# Swapping side chains on a nanobody against HigA

The target is a bacterial addiction module antidote protein of the HigA family.

Target sequence: MAIAREQLKDMDFRDVATGILLAPVHPGEVLLQDFIEPLGLTRYKVAKLAGVQQRRIDEICAGTRGVTGDTALRLARLFGTDAAFWVNLQAQYDLETTYRALHERIEAEVTPLALAA

Starting nanobody, numbered sequentially rather than by an antibody scheme: QVQLQESGGGLVAAGGSLRLSCAASGNIFSIRAMGWYRQAPGKERELVASIYYSNGELYADSVKGRFTISRDNAKNTVYLAMASLKPEDTAVYYCAARLKGSGPYFPFSEEAYDYWGQGTQVTVSS

A model of the two together, with the target as the first chain:
Amino acid sequence: MAIAREQLKDMDFRDVATGILLAPVHPGEVLLQDFIEPLGLTRYKVAKLAGVQQRRIDEICAGTRGVTGDTALRLARLFGTDAAFWVNLQAQYDLETTYRALHERIEAEVTPLALAA
Amino acid sequence: QVQLQESGGGLVAAGGSLRLSCAASGNIFSIRAMGWYRQAPGKERELVASIYYSNGELYADSVKGRFTISRDNAKNTVYLAMASLKPEDTAVYYCAARLKGSGPYFPFSEEAYDYWGQGTQVTVSS
């Protein structure tokens, strides 16, 4: 997982710039609403099938635990996605929540380097 | 109230490349995911690739390694870069958008998508 310089410039902060707030989307919301519920599964069943404790799935779905590489690989195998799908959702969530909380402080504390092409 | 406009389809030789574009307008802040579906004659519409607002990318197994989905947020546009095209990729390609809060549909299901473009023909000659 890596964020290239161009990808950082292209990351979606429109909600901050336009004054229209969109809640950051936790990977657990996607897991629960788009994968677990539509397939008629329960969090318990997903935990059993993914070989993890139920608490891990519960906390991810509640938005209180992130998706690690281990969980991403397990969910990818279970649901037929790439593992990067889950890792990228987590990375975007972390970046958006951190941007909203800290961007003014970071911009005050860190000066861009003057780089030649 | 989302409008989707595809472009970039056409005729291409096997092994060639194309890039499809889908520009979104209207209530674009409600979009959770955008993607591409395709329908060949006599077949059901199938997912090709989808990208979530939060950068998750999904691909059908048949296009992995050959197609790349991406988005340009400044232009509200999603792209499908198609490489190593095969005659089997011949189809009408539809842009689709899924709204936040849409019903409980699995993202590989076409029912997960609330708005659809008119389609653009991609024809890959052998």

All structures here are computed, and every verdict on binding comes from a prediction, not a measurement.

## Gly56Pro, Arg98Asn, Phe106Met

Problem: What do Gly56Pro in CDR2 and Arg98Asn and Phe106Met in CDR3 do?

Solution: Predicted affinity falls sharply, and the variant cannot be placed reliably. The swaps remove Arg98's salt bridge to target Asp34 and Phe106's ring against target Phe35 and Leu39, while proline restricts the backbone. Any could be responsible.

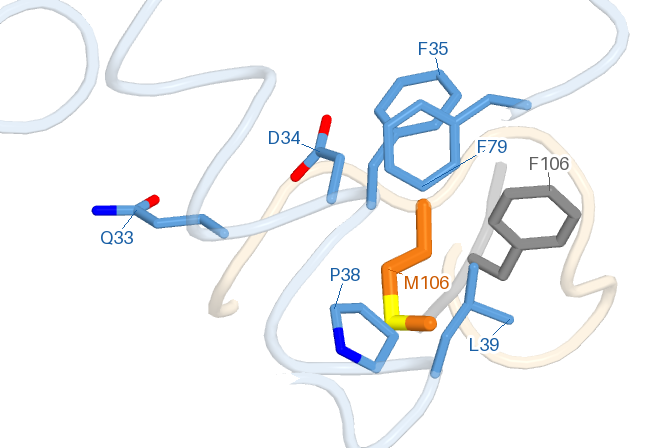
Phe106Met, overlaid on the baseline pose near target Phe35 and Leu39, with the old side chain gray, the new one orange and target residues blue. Each close-up shows one of several predicted models, with close polar atoms joined by dashes; the text goes by what most predictions agree on, which may be fewer bonds.

## Ser54Lys, Tyr105Trp, Phe106Ile

Problem: How do Ser54Lys, Tyr105Trp and Phe106Ile fare?

Solution: This is a poorer predicted binder. Lys54 forms salt bridges with target Asp15 and Glu96, and Trp105 meets target Asp34 and Phe35. But the pose shifts, and Ile106 loses hold of the target's Phe35/Leu39 patch, which may outweigh those gains.

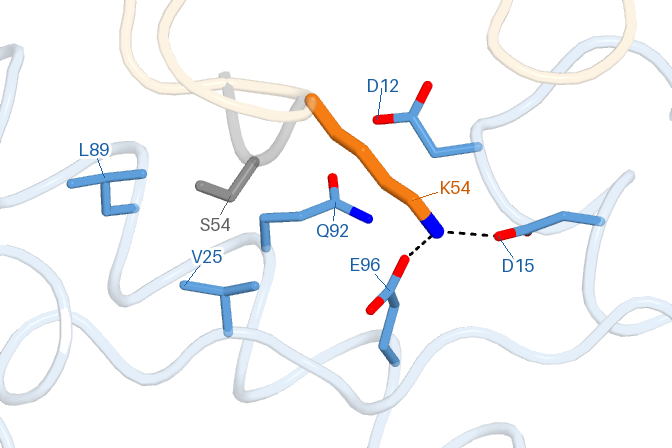
Ser54Lys with target Asp15, Gln92 and Glu96.

## Gly56Leu, Pro104Leu, Phe108Tyr

Problem: What happens with Gly56Leu, Pro104Leu and Phe108Tyr?

Solution: Predicted affinity falls. In a different pose, Leu56 rests on target Phe85 and Asn88, Leu104 trades target Pro38 for Phe35 and Leu39, and Tyr108 finds no lasting partner. Extra hydrophobic bulk need not mean a better fit.

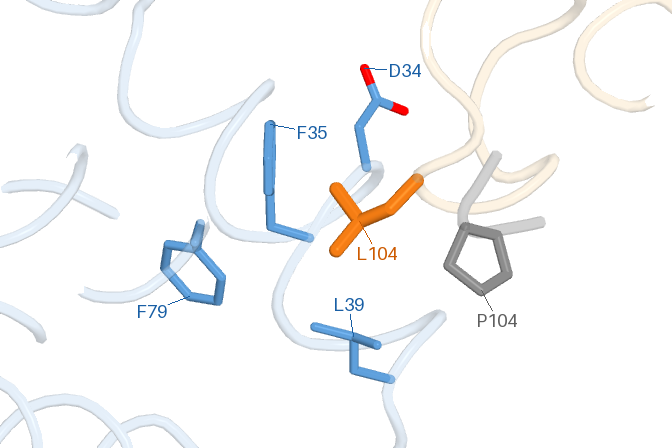
Pro104Leu near target Phe35 and Leu39, with the old binder overlaid on the new pose.

## Tyr105Phe

Problem: Does Tyr105Phe, which removes a CDR3 hydroxyl, matter?

Solution: Predicted affinity holds about level, so the baseline stays. Either ring only grazes target Asp34 and Pro38, suggesting that the hydroxyl contributes little.

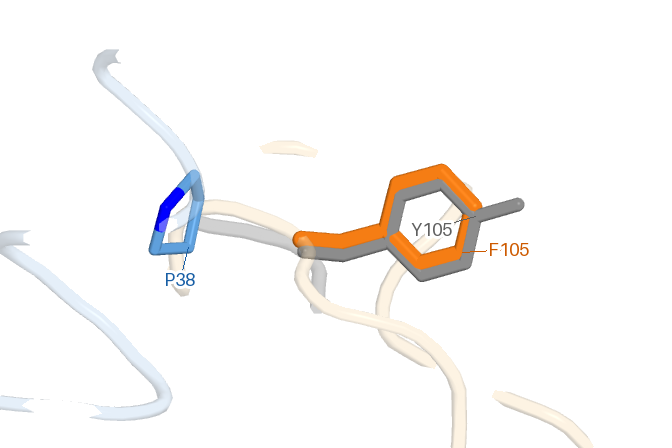
Tyr105Phe with target Pro38.

## Tyr52Glu, Asn55Ser, Tyr105Phe

Problem: What if Tyr105Phe comes with Tyr52Glu and Asn55Ser in CDR2?

Solution: The variant is a much poorer predicted binder, with no dependable placement. Tyr105Phe was neutral alone, so suspicion falls on CDR2. Tyr52 covers target Val30 and Phe85 and hydrogen-bonds to Asp34, which could repel a glutamate. Asn55's hydrogen bond to target Gln92 is also at stake.

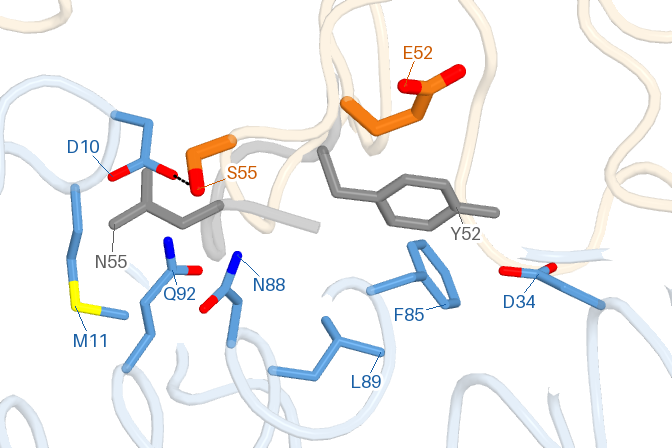
Tyr52Glu and Asn55Ser with target Asp34, Phe85 and Gln92.

## Phe29Gln, Tyr53Arg, Ser54Thr

Problem: What about Phe29Gln in CDR1 with Tyr53Arg and Ser54Thr?

Solution: Predicted affinity is essentially unchanged, and the baseline stands. Gln29 gives up Phe29's contact with target Arg14. Arg53 keeps target Leu22 but loses the hydrogen bond to Asp12, and Thr54 moves from target Gln92 to Val25. These positions seem tolerant.

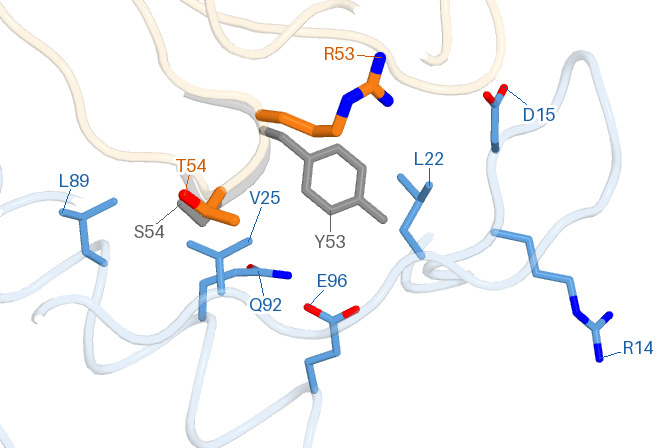
Tyr53Arg and Ser54Thr with target Leu22, Val25 and Gln92.

## Ser54Gly, Arg98Val, Pro107Leu

Problem: Where do Ser54Gly, Arg98Val and Pro107Leu lead?

Solution: Predicted affinity drops steeply, and no trustworthy pose emerges. Valine cannot replace Arg98's salt bridge to target Asp34, and Pro107's rigid ring no longer sits against target Asp34 and Phe35. The combination leaves the culprit uncertain.

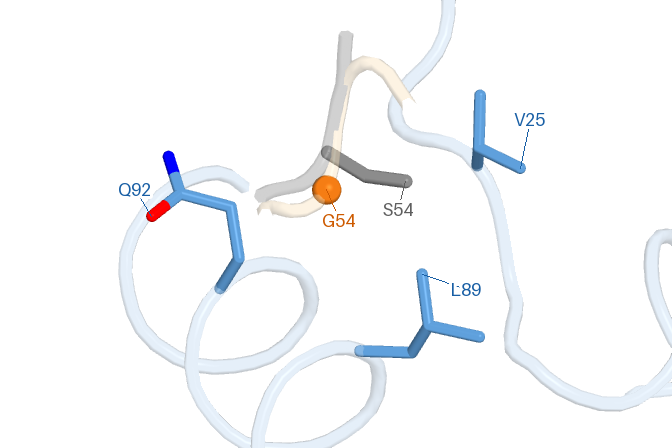
Ser54Gly with target Val25, Leu89 and Gln92.

## Phe29Val, Tyr52His, Tyr53Arg

Problem: How do Phe29Val, Tyr52His and Tyr53Arg combine?

Solution: They make a far poorer predicted binder whose position is unresolved. Arg53 and a change at 29 were tolerated earlier, which points toward Tyr52His. Histidine may be too short and polar to cover target Val30 and Phe85 while reaching Asp34.

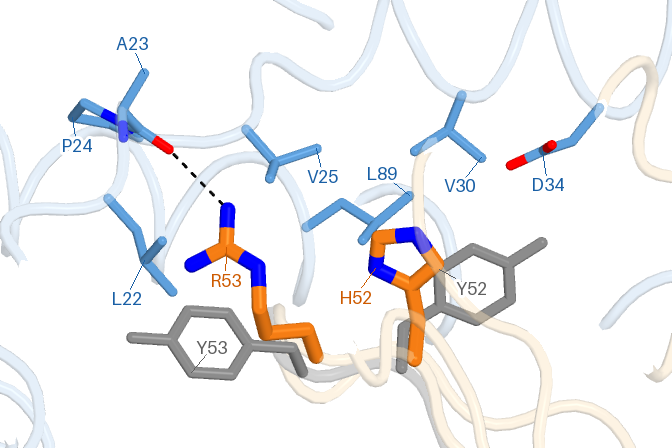
Tyr52His and Tyr53Arg with target Leu22, Val30 and Asp34.

## Leu58Val

Problem: What does shortening a CDR2 side chain with Leu58Val do?

Solution: Predicted affinity falls. Leu58 spans target Thr81 and Phe85, whereas valine reaches only Phe85. The pose shifts, and binder Arg32 gains a hydrogen bond to target Gln33, apparently too little to make up for leucine's reach.

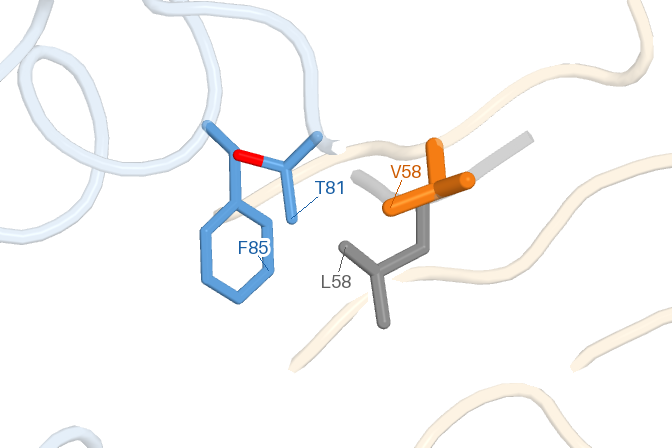
Leu58Val with target Thr81 and Phe85.

## Arg32Leu, Tyr52Arg, Phe106Leu

Problem: What follows from Arg32Leu, Tyr52Arg and Phe106Leu, one in each CDR?

Solution: The result is a much poorer predicted binder, without a credible pose. Arg32's salt bridges to target Glu29 and Asp34 go, along with both aromatic rings that cover hydrophobic target surface. Their separate costs are unknown.

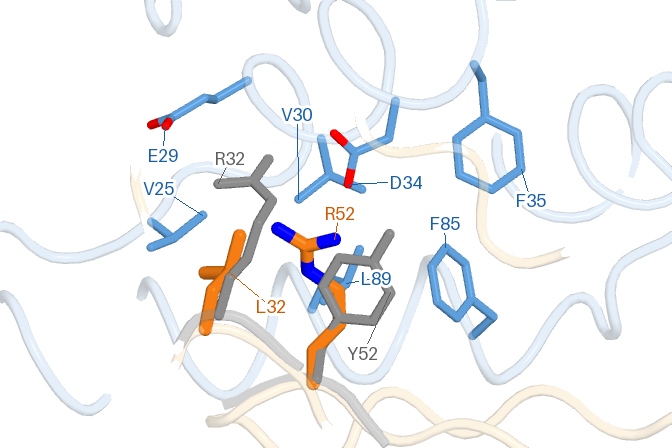
Tyr52Arg and Arg32Leu, overlaid on the baseline pose near target Glu29, Val30 and Asp34.

## Lys100Arg

Problem: Does Lys100Arg in CDR3 make a difference?

Solution: Predicted affinity rises, and this variant becomes the baseline. Lys100 has no consistent partner, while arginine brushes target Leu22, Ala23 and Val25. Its longer reach and flat guanidinium group may suit this loop, though such light contacts explain the gain only partly.

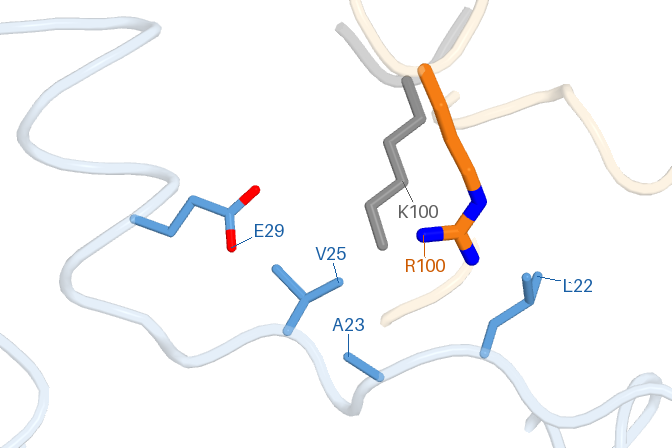
Lys100Arg with target Leu22, Ala23, Val25 and Glu29.

## Phe29Asp, Arg32Asp, Phe106Tyr

Problem: What do Phe29Asp and Arg32Asp in CDR1 do alongside Phe106Tyr?

Solution: This is a better predicted binder, and all three swaps carry forward. Tyr106 keeps target Phe35 and Leu39 and adds Pro38. Binder position 29 leaves target Thr18 and Ile20 to skim Leu21 and Leu22. Asp32 loses the arginine's salt bridges, but binder Arg100 now pairs with target Glu29, perhaps compensating.

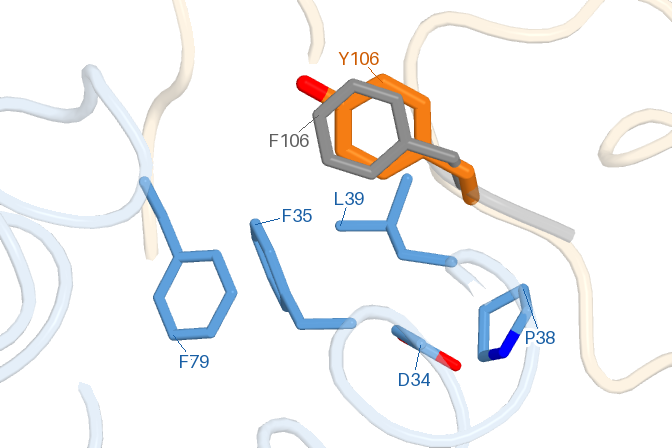
Phe106Tyr with target Phe35, Pro38 and Leu39.

## Tyr52Asp, Tyr53Phe, Glu57Gln

Problem: How does CDR2 respond to Tyr52Asp, Tyr53Phe and Glu57Gln?

Solution: Predicted affinity plunges, and the model cannot settle on a placement. The swaps at 53 and 57 are conservative. Asp52 is the likelier cause, since it strips the ring from target Val30 and Phe85 and brings negative charge toward target Asp34.

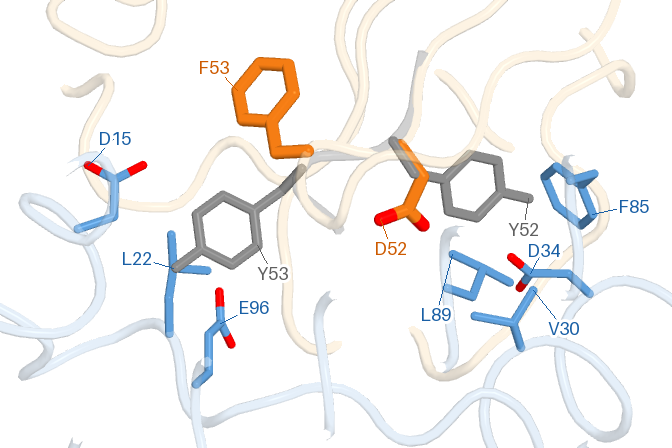
Tyr52Asp and Tyr53Phe, overlaid on the baseline pose near target Leu22, Asp34 and Phe85.

## Asp29Phe, Tyr53Asn, Leu58Arg

Problem: What comes of Asp29Phe, Tyr53Asn and Leu58Arg?

Solution: The variant is a far poorer predicted binder and docks with no certainty. Phe29 was present in earlier baselines, and position 53 has tolerated change. Arg58 is therefore suspect, putting a charge where leucine lay against target Thr81 and Phe85.

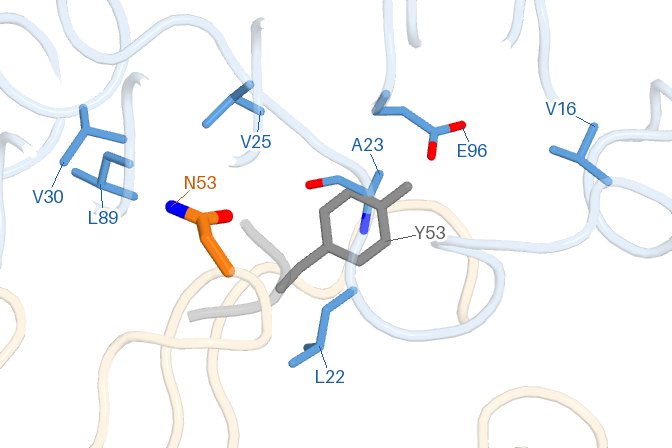
Tyr53Asn with target Leu22, Ala23 and Val25.

## Asp32Tyr, Glu57Ile, Tyr105Gly

Problem: How do Asp32Tyr, Glu57Ile and Tyr105Gly fare together?

Solution: Predicted affinity rises, making this the new baseline. Where Asp32 was idle, tyrosine lies against target Val25 and hydrogen-bonds to Asp34. Gly105, perhaps helped by its flexibility, makes a backbone-to-backbone hydrogen bond with target Gln33, and binder Arg100 bonds to target Pro24's backbone. Ile57, like the glutamate, only grazes target Phe85. No swap can be credited alone.

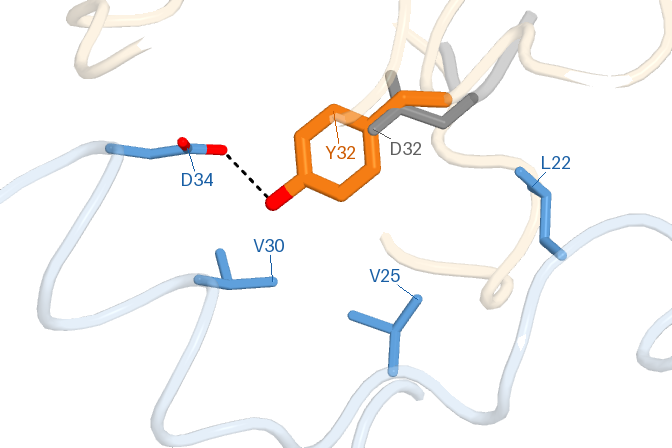
Asp32Tyr with target Val25 and Asp34.

## Asn55Gln, Gly56Leu, Ile57Arg

Problem: What is the effect of the adjacent swaps Asn55Gln, Gly56Leu and Ile57Arg?

Solution: Predicted affinity falls a long way. Gln55 loses the hydrogen bond to target Gln92, Leu56 presses on target Phe85, and Arg57 finds no partner. The pose shifts, breaking the salt bridge from framework Lys64 to target Asp82. Both Leu56 variants move the binder, hinting at crowding.

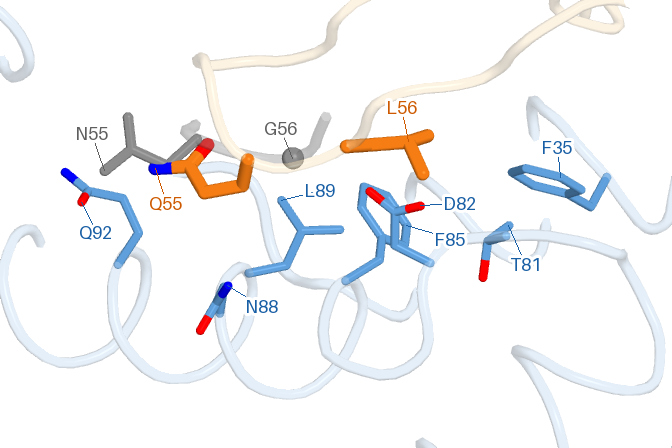
Asn55Gln and Gly56Leu with target Phe85, Asn88 and Gln92.

## Ile28Val, Tyr53Lys, Ser109Asp

Problem: What do Ile28Val, Tyr53Lys and Ser109Asp change?

Solution: They give a better predicted binder, which becomes the baseline. The contacts do not explain why. None of the new side chains steadily touches the target, position 53 lets go of target Leu22, and binder Arg100 and Pro104 lose contacts.

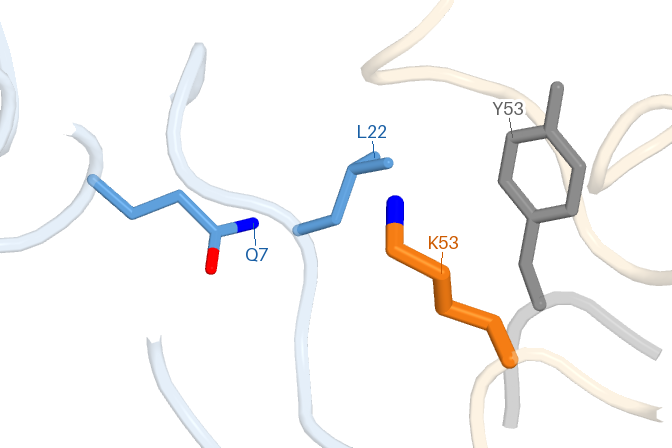
Tyr53Lys with target Gln7 and Leu22.

## Asn55Pro

Problem: What does Asn55Pro do on its own?

Solution: Predicted affinity falls, so Asn55 stays. Proline still touches target Gln92 but loses the hydrogen bond and constrains the backbone. Either could outweigh the contacts gained by binder Ser54 and Arg100.

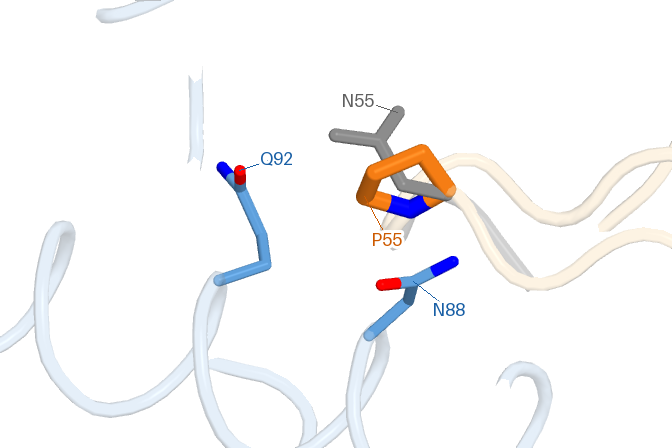
Asn55Pro near target Asn88 and Gln92, with the old binder overlaid on the new pose.

## The resulting design

The best design is the baseline reached with Ile28Val, Tyr53Lys and Ser109Asp. It also carries Phe29Asp, Arg32Tyr, Glu57Ile, Lys100Arg, Tyr105Gly and Phe106Tyr relative to the start, and is a far better predicted binder, with a confidently modelled interface.

Final sequence: QVQLQESGGGLVAAGGSLRLSCAASGNVDSIYAMGWYRQAPGKERELVASIYKSNGILYADSVKGRFTISRDNAKNTVYLAMASLKPEDTAVYYCAARLRGSGPGYPFDEEAYDYWGQGTQVTVSS

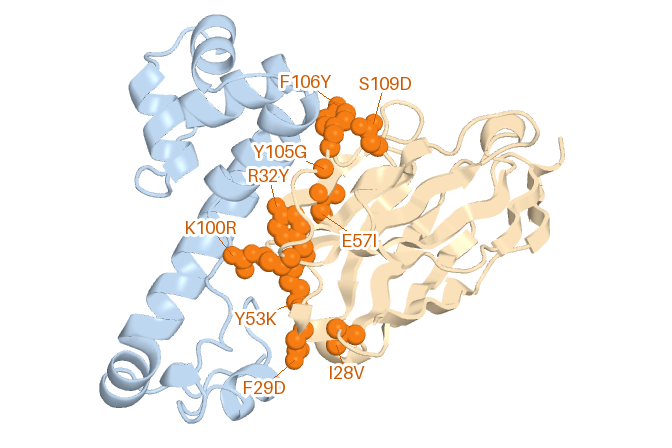
The final complex, with the target pale blue, the binder pale orange and side chains that differ from the start as orange spheres.

## What this target wants

The predictions favor surrounding target Asp34 with hydrogen bonds from binder Tyr32 and Tyr52 and a salt bridge from Arg98. Tyr52 also covers target Val30 and Phe85. Beside that site, they favor an aromatic ring at binder position 106 against target Phe35, Pro38 and Leu39, with Pro107 alongside and Gly105 bonding to target Gln33's backbone.

Further out, they favor binder Leu58 across target Thr81 and Phe85, Asn55 hydrogen-bonded to target Gln92, and Arg100 reaching target Ala23, Val25 and Glu29. Framework Lys64 pairs with target Asp82. Binder positions 29 and 53 appear more forgiving.

The predictions argue against shortening Leu58 or putting proline at 55. They also disfavor replacing Tyr52 or Arg98, enlarging Gly56 and losing the ring at 106, although those swaps were only ever tried in combination with others.